Tuning a nanobody against ribosomal protein eL8

The starting design was a 120-residue nanobody modelled against the large ribosomal subunit protein eL8 of Methanothermobacter thermautotrophicus, with its CDR2 loop lying along an acidic helix of the target. Nothing was measured at the bench, so every structure and outcome described here is a computed prediction.

Target sequence: MAKAIYVKFDVPKELADKAAEALEIARETGKVSKGTNEVTKAVERGVAQLVLIAEDVEPAEIVAHLPLLAEEKEIPYIYIPTKDELGAAAGLNVGTASSAIVEAGDAEDLIKEIIEKVEELKK

Starting nanobody: QVQLVESGGGVVQPGRSLRLSCAASGFTFSSYRMGWYRQAPGKQRELVASITSRGYYTNYADSVKGRFTISRDNSKNTMYLQMNSLKPEDTAVYYCATGEFRSDPKSAYWGQGTQVTVSS

Co-folded model of the target and the binder:
Amino acid sequence: MAKAIYVKFDVPKELADKAAEALEIARETGKVSKGTNEVTKAVERGVAQLVLIAEDVEPAEIVAHLPLLAEEKEIPYIYIPTKDELGAAAGLNVGTASSAIVEAGDAEDLIKEIIEKVEELKK
Amino acid sequence: QVQLVESGGGVVQPGRSLRLSCAASGFTFSSYRMGWYRQAPGKQRELVASITSRGYYTNYADSVKGRFTISRDNSKNTMYLQMNSLKPEDTAVYYCATGEFRSDPKSAYWGQGTQVTVSS
């Protein structure tokens, strides 16, 4: 399957699942942003610790700016296979194109592990 | 209606094992972090173990690390607690609960509990 143009690196399923679980924990014990508008603001303000982006967003323009903005702000980002999976991890009834962890809560160590693995995937 | 039903408790001698089960219904089990709590007479309820929705991350109370193992089977809507090398201090009522209990305990759902008694 062809990947969307904004998907800059391949994420193994296990790592994507761990990222979804880190969001789940942070949603319950910390603070998260839900939806691309709120995620964009969190990244611009430099308060996001990890950005999660769905790989199946159409049109791609909805999230295409996020990898570039996150790279500019030196904020880690990772891909989740679908909007539905990301929405569920964020605690929503519907899919979402992106989410961000702002305050880790109990997920602090898990987020560090995920960030390290993402850095390995990017080089 | 959310329902959490614990089973598998009993009376056992020290050093023996028990396996608790928590059958869940009335909600999307695979979307929630789950946990086991216990309460001994005269003591406050304490977290024993927790497990994330897909099972990748677990957490254990220090008093049970290395002896207890939490697991889940999302295809059966069931969570488990394998309790090995049981000690008298493990005697308590064990409860299963959903993962939202830390931020608002009233929003979490609890089972009715299953008694575990460890005695000579």

Residues are numbered sequentially along each chain, without an antibody numbering scheme. The interface centred on target E21, which took hydrogen bonds from the side chain of binder T52 and from the backbone of R54, G55, Y56 and Y57. Binder S53 hydrogen-bonded to target E24, and salt bridges joined binder R54, R33 and E100 to target D17, E28 and R27, respectively. At each step, a script made one mutation in the parent sequence, meaning the best design up to that point.

The first step, Y57S in CDR2, was predicted to be harmful. The tyrosine had rested against target K18, E21 and L110, and with serine the nanobody could not be placed reliably. That left no new contacts to inspect, but a small polar side chain probably could not cover the surface that the ring had.

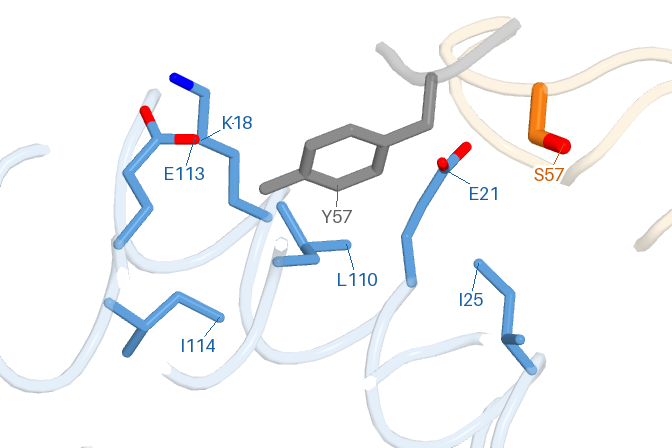
Y57S near target K18, E21 and L110, with the old side chain in gray, the new one in orange and target residues in blue. Throughout, dashed lines are the polar contacts of just the one model drawn; the description keeps to bonds found in a majority of the models.

G55H, in the same loop, was predicted to diminish binding. The glycine backbone had hydrogen-bonded to target E21, whereas the histidine variant had no dependable placement. Glycine allows turns that strain other residues, and the loop may have needed that freedom to curl around the glutamate.

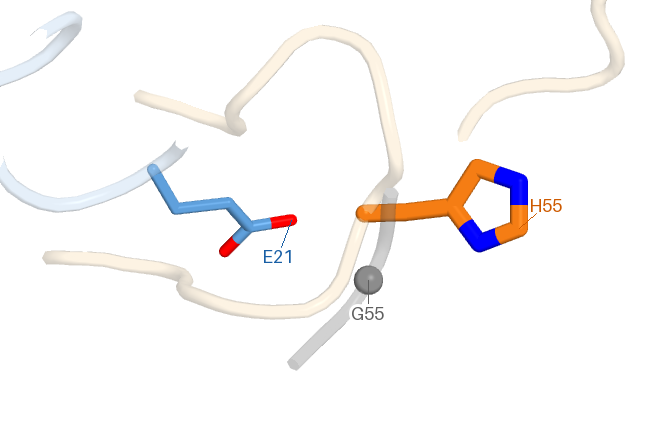
G55H beside target E21.

With Y56K, predicted affinity fell. The tyrosine had lain across target E14, D17, K18 and E21, and the lysine left the binding arrangement uncertain. A positive charge might seem a natural partner for three acidic residues, but charge alone apparently could not replace the ring.

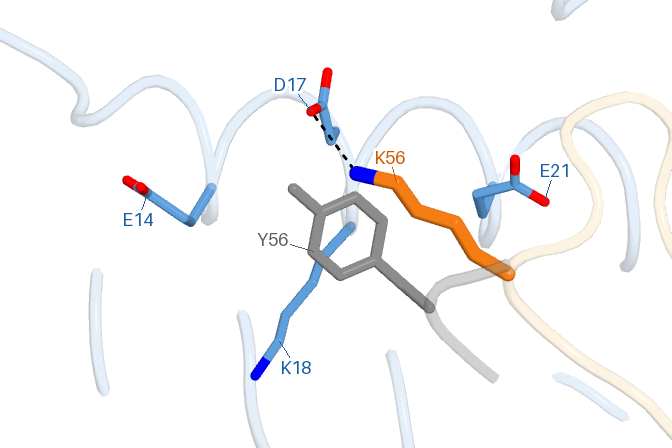
Y56K with target E14, D17, K18 and E21.

Y56H, at the same position, was predicted to boost binding and entered the parent sequence. Histidine exchanged the tyrosine's broad coverage for packing and a side-chain hydrogen bond at target E21. The nanobody also shifted, bringing its Y32 against target A88 and the backbone of L92, and moving its E100 away from the like charge of target E28. A compact ring that donates hydrogen bonds suits a glutamate, although the repositioning may have contributed as well.

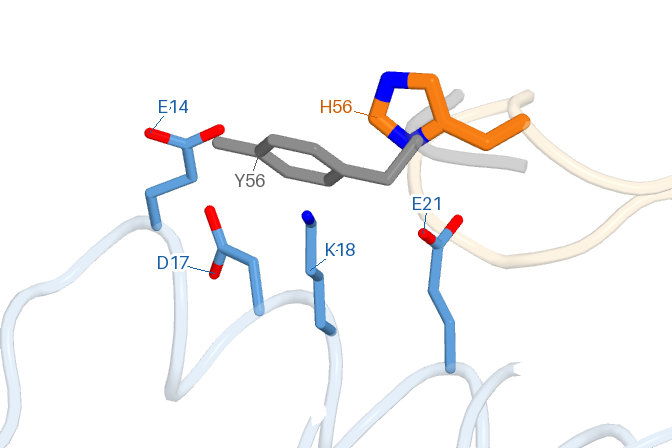
Y56H with target E14, D17, K18 and E21.

Next came S31I in CDR1, which was favored by the calculation and carried forward. Serine had only grazed the target, while isoleucine settled against target E85 and A88. A few contacts lapsed elsewhere, including the hydrogen bond from binder Y32 to target L92. In this parent sequence, the added nonpolar contact seems to have outweighed those losses.

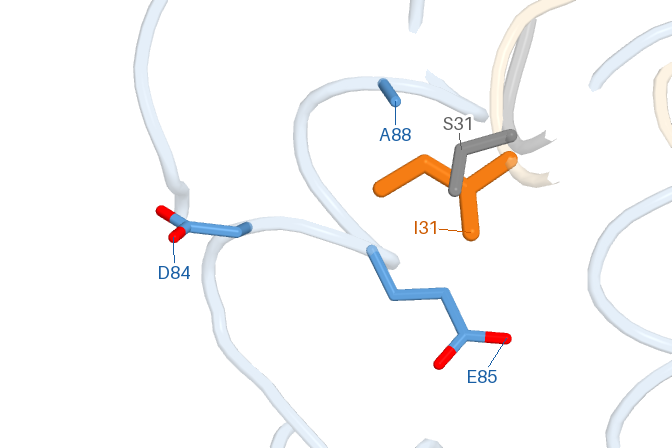
S31I near target D84, E85 and A88.

Predicted affinity was lower after R54H, so arginine stayed. Histidine preserved the packing against target D17 and E21 and the backbone hydrogen bond, but lacked arginine's salt bridges to target D17 and E85. Binder R33 and E100 lost their salt bridges too. Histidine is mostly uncharged at neutral pH, which may have made it a poorer match for these acidic surroundings.

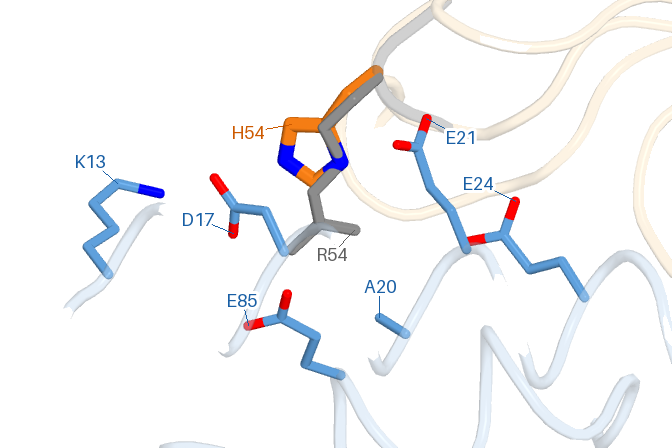
R54H among target D17, E21, E24 and E85.

F101W in CDR3 left predicted affinity about where it was, and was not kept. Phenylalanine had made no consistent contact, and tryptophan merely brushed target E28. That glutamate traded its salt bridge with binder R33 for one with R102, so the larger ring appeared to reshuffle the interface without adding much.

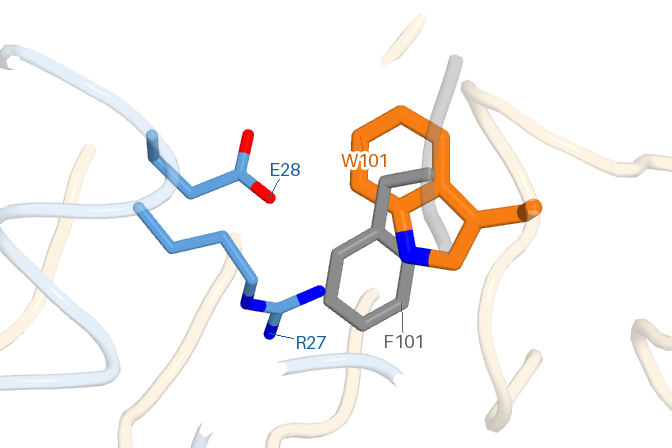
F101W near target R27 and E28.

T52Y was predicted to be very harmful. Threonine had hydrogen-bonded to target E21 and fitted against both E21 and E24. Tyrosine leaned on target E24 and I25 without that bond, and the nanobody moved. New hydrogen bonds from binder R102 and S103 to target N93 did not compensate, suggesting that a small hydrogen-bonding residue beside E21 mattered more.

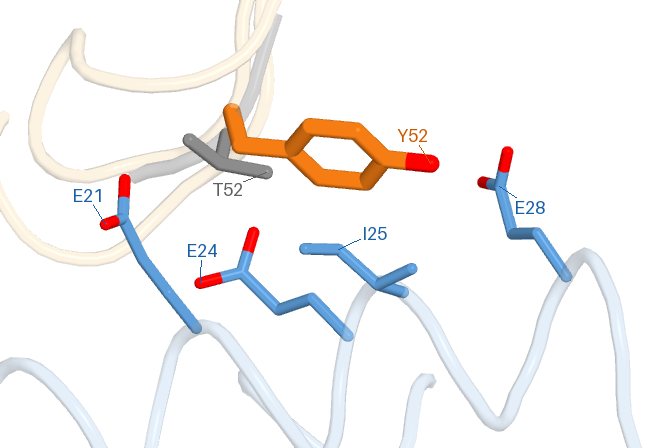
T52Y with target E21, E24, I25 and E28.

F101Q was predicted to be harmless but no improvement, and the parent sequence retained phenylalanine. Unlike that residue, glutamine engaged the target, touching K34 and forming a backbone-to-backbone hydrogen bond with G91. Meanwhile, the salt bridge between binder E100 and target R27 disappeared, as did the contact between binder T52 and target E24. The gains and losses may have cancelled.

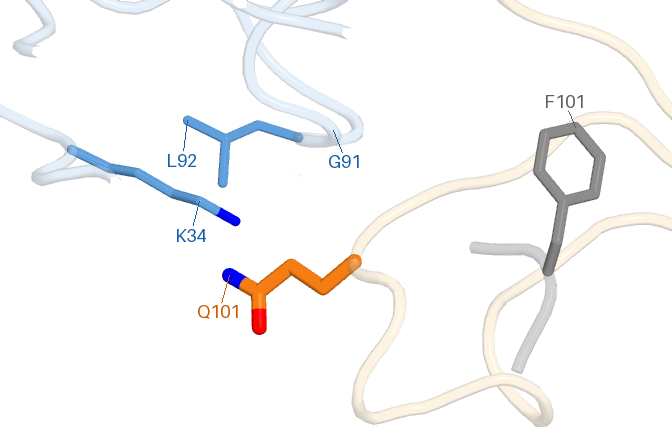
F101Q near target K34, G91 and L92, with the old binder overlaid on the new pose.

With R33A in CDR1, predicted affinity rose, and the mutation joined the parent sequence. Arginine had formed a salt bridge with target E28, but it had also sat near the positive charge of target R27. Alanine simply nestled against target E24. Relief from repulsion, or from accommodating a long side chain, was plausibly worth more than the salt bridge.

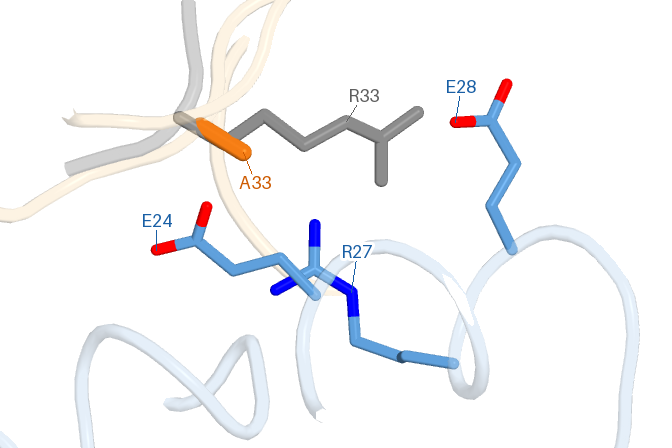
R33A beside target E24, R27 and E28.

R102K made little difference to predicted binding and was not adopted. Arginine had lain against target E28 and hydrogen-bonded to the backbone of R27 and E28. Lysine held on to E28 but lost the bond to R27, while binder F101 picked up contacts with E28. Either long, positive side chain seemed able to serve here.

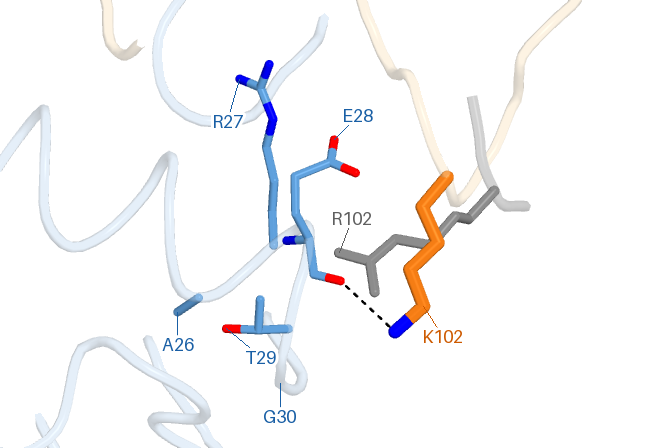
R102K alongside target R27, E28 and T29.

T52Y then came up again, now in a parent sequence containing A33, and was strongly disfavored by the calculation. This time tyrosine touched target E21, E24, I25 and E28 and hydrogen-bonded to E28, but threonine's hydrogen bond to E21 was again missing. Both attempts shared that loss, which suggests that wider contact was no substitute for a close fit at E21.

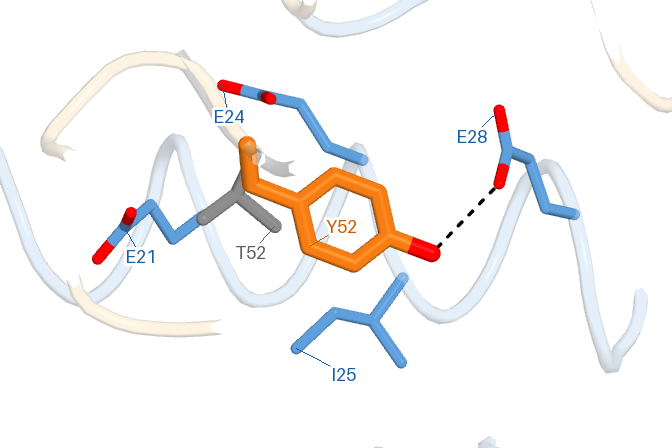
T52Y in the A33 background, with target E21, E24, I25 and E28.

R54K was predicted to be roughly neutral, leaving the parent sequence unchanged. Lysine maintained the packing against target D17 and E21 and the backbone hydrogen bond, but made neither of arginine's salt bridges and came near the like charge of target K13. Set beside the histidine result, this hints that a positive charge in this acidic region counted for more than any particular salt bridge.

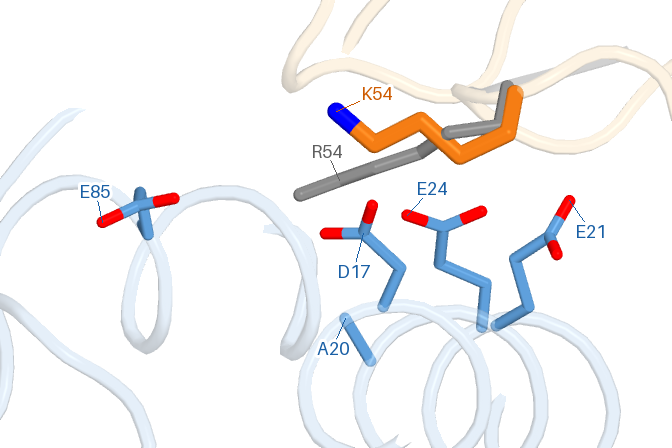
R54K among target D17, E21, E24 and E85.

The reversion I31S left predicted affinity essentially unchanged, so isoleucine remained. Serine gave up the packing against target E85 and A88, while binder Y32 regained its hydrogen bond to the backbone of target L92. The contacts do not explain why isoleucine had been favored earlier and only tied here. Its advantage may have depended on nearby binder position 33, which had since changed.

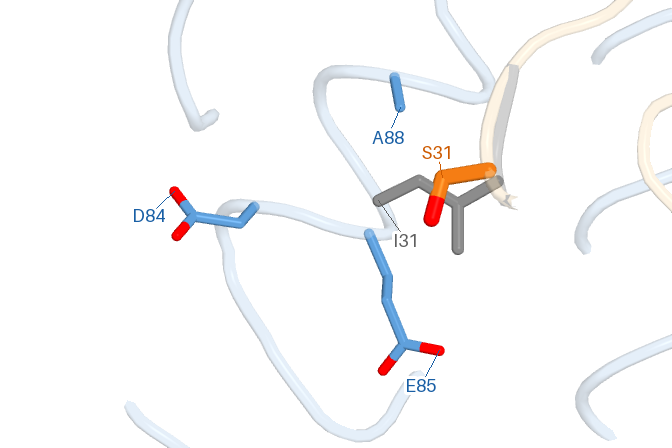
I31S near target D84, E85 and A88.

I31D was predicted to diminish binding. Aspartate lost the isoleucine's packing and put a negative charge close to target E85. Since serine had shed the same packing at no clear cost, charge repulsion was the likelier cause.

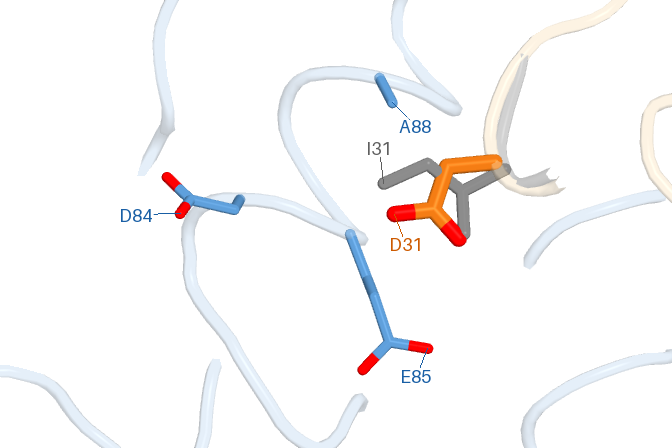
I31D near target D84, E85 and A88.

With H56I, predicted affinity fell sharply. Isoleucine still touched target E21, but both of histidine's hydrogen bonds to it, from side chain and backbone, were gone. Binder T52 and Y57 also stopped packing against that glutamate, and binder R54 against target D17. A branched, nonpolar residue here appears to have loosened much of the loop.

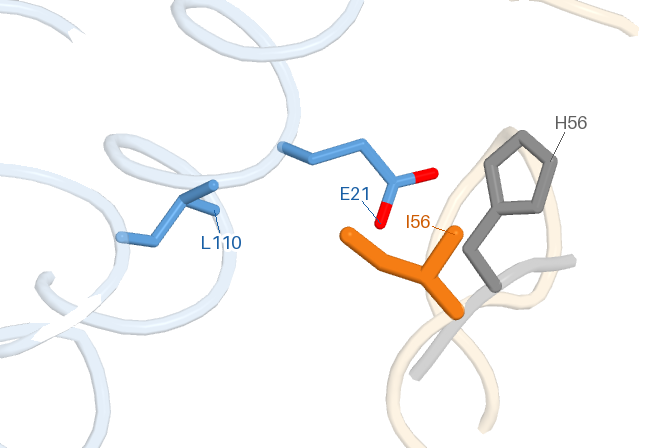
H56I with target E21 and L110.

The best design overall carried S31I, R33A and Y56H. Its predicted affinity was far higher than that of the starting nanobody, and its interface was modelled with confidence.

Final nanobody: QVQLVESGGGVVQPGRSLRLSCAASGFTFSIYAMGWYRQAPGKQRELVASITSRGHYTNYADSVKGRFTISRDNSKNTMYLQMNSLKPEDTAVYYCATGEFRSDPKSAYWGQGTQVTVSS

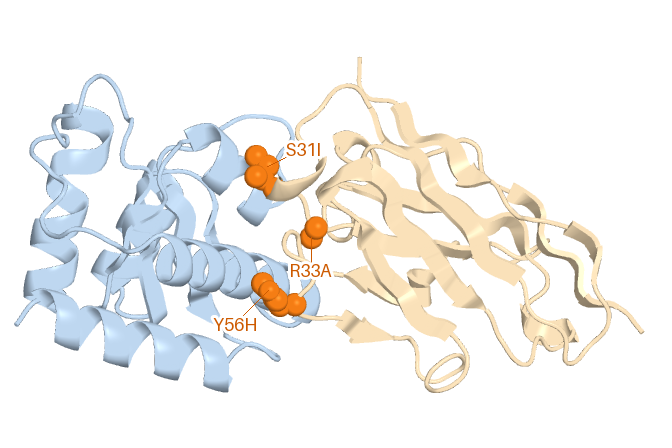
The whole final complex, with the target in pale blue, the binder in pale orange and the side chains that differ from the start as orange spheres.

For this target, the predictions favored a CDR2 loop that surrounded target E21 with hydrogen bonds. On the binder, that meant a small hydroxyl-bearing threonine at 52, glycine at 55, a hydrogen-bonding histidine at 56 and a tyrosine at 57 to cover target I25 and L110. Binder S53 held target E24, and position 54 did best with a positive side chain, either arginine or lysine.

Around that core, the calculation preferred alanine to arginine at binder position 33, and accepted isoleucine or, in the final background, serine at 31. CDR3 reached target K34 and G91 through E100 and tolerated the substitutions tried at 101 and 102. The predictions argued against a bulky ring at 52, histidine at 54 or 55, lysine or isoleucine at 56, a small side chain at 57, and an acidic residue at 31 facing target E85.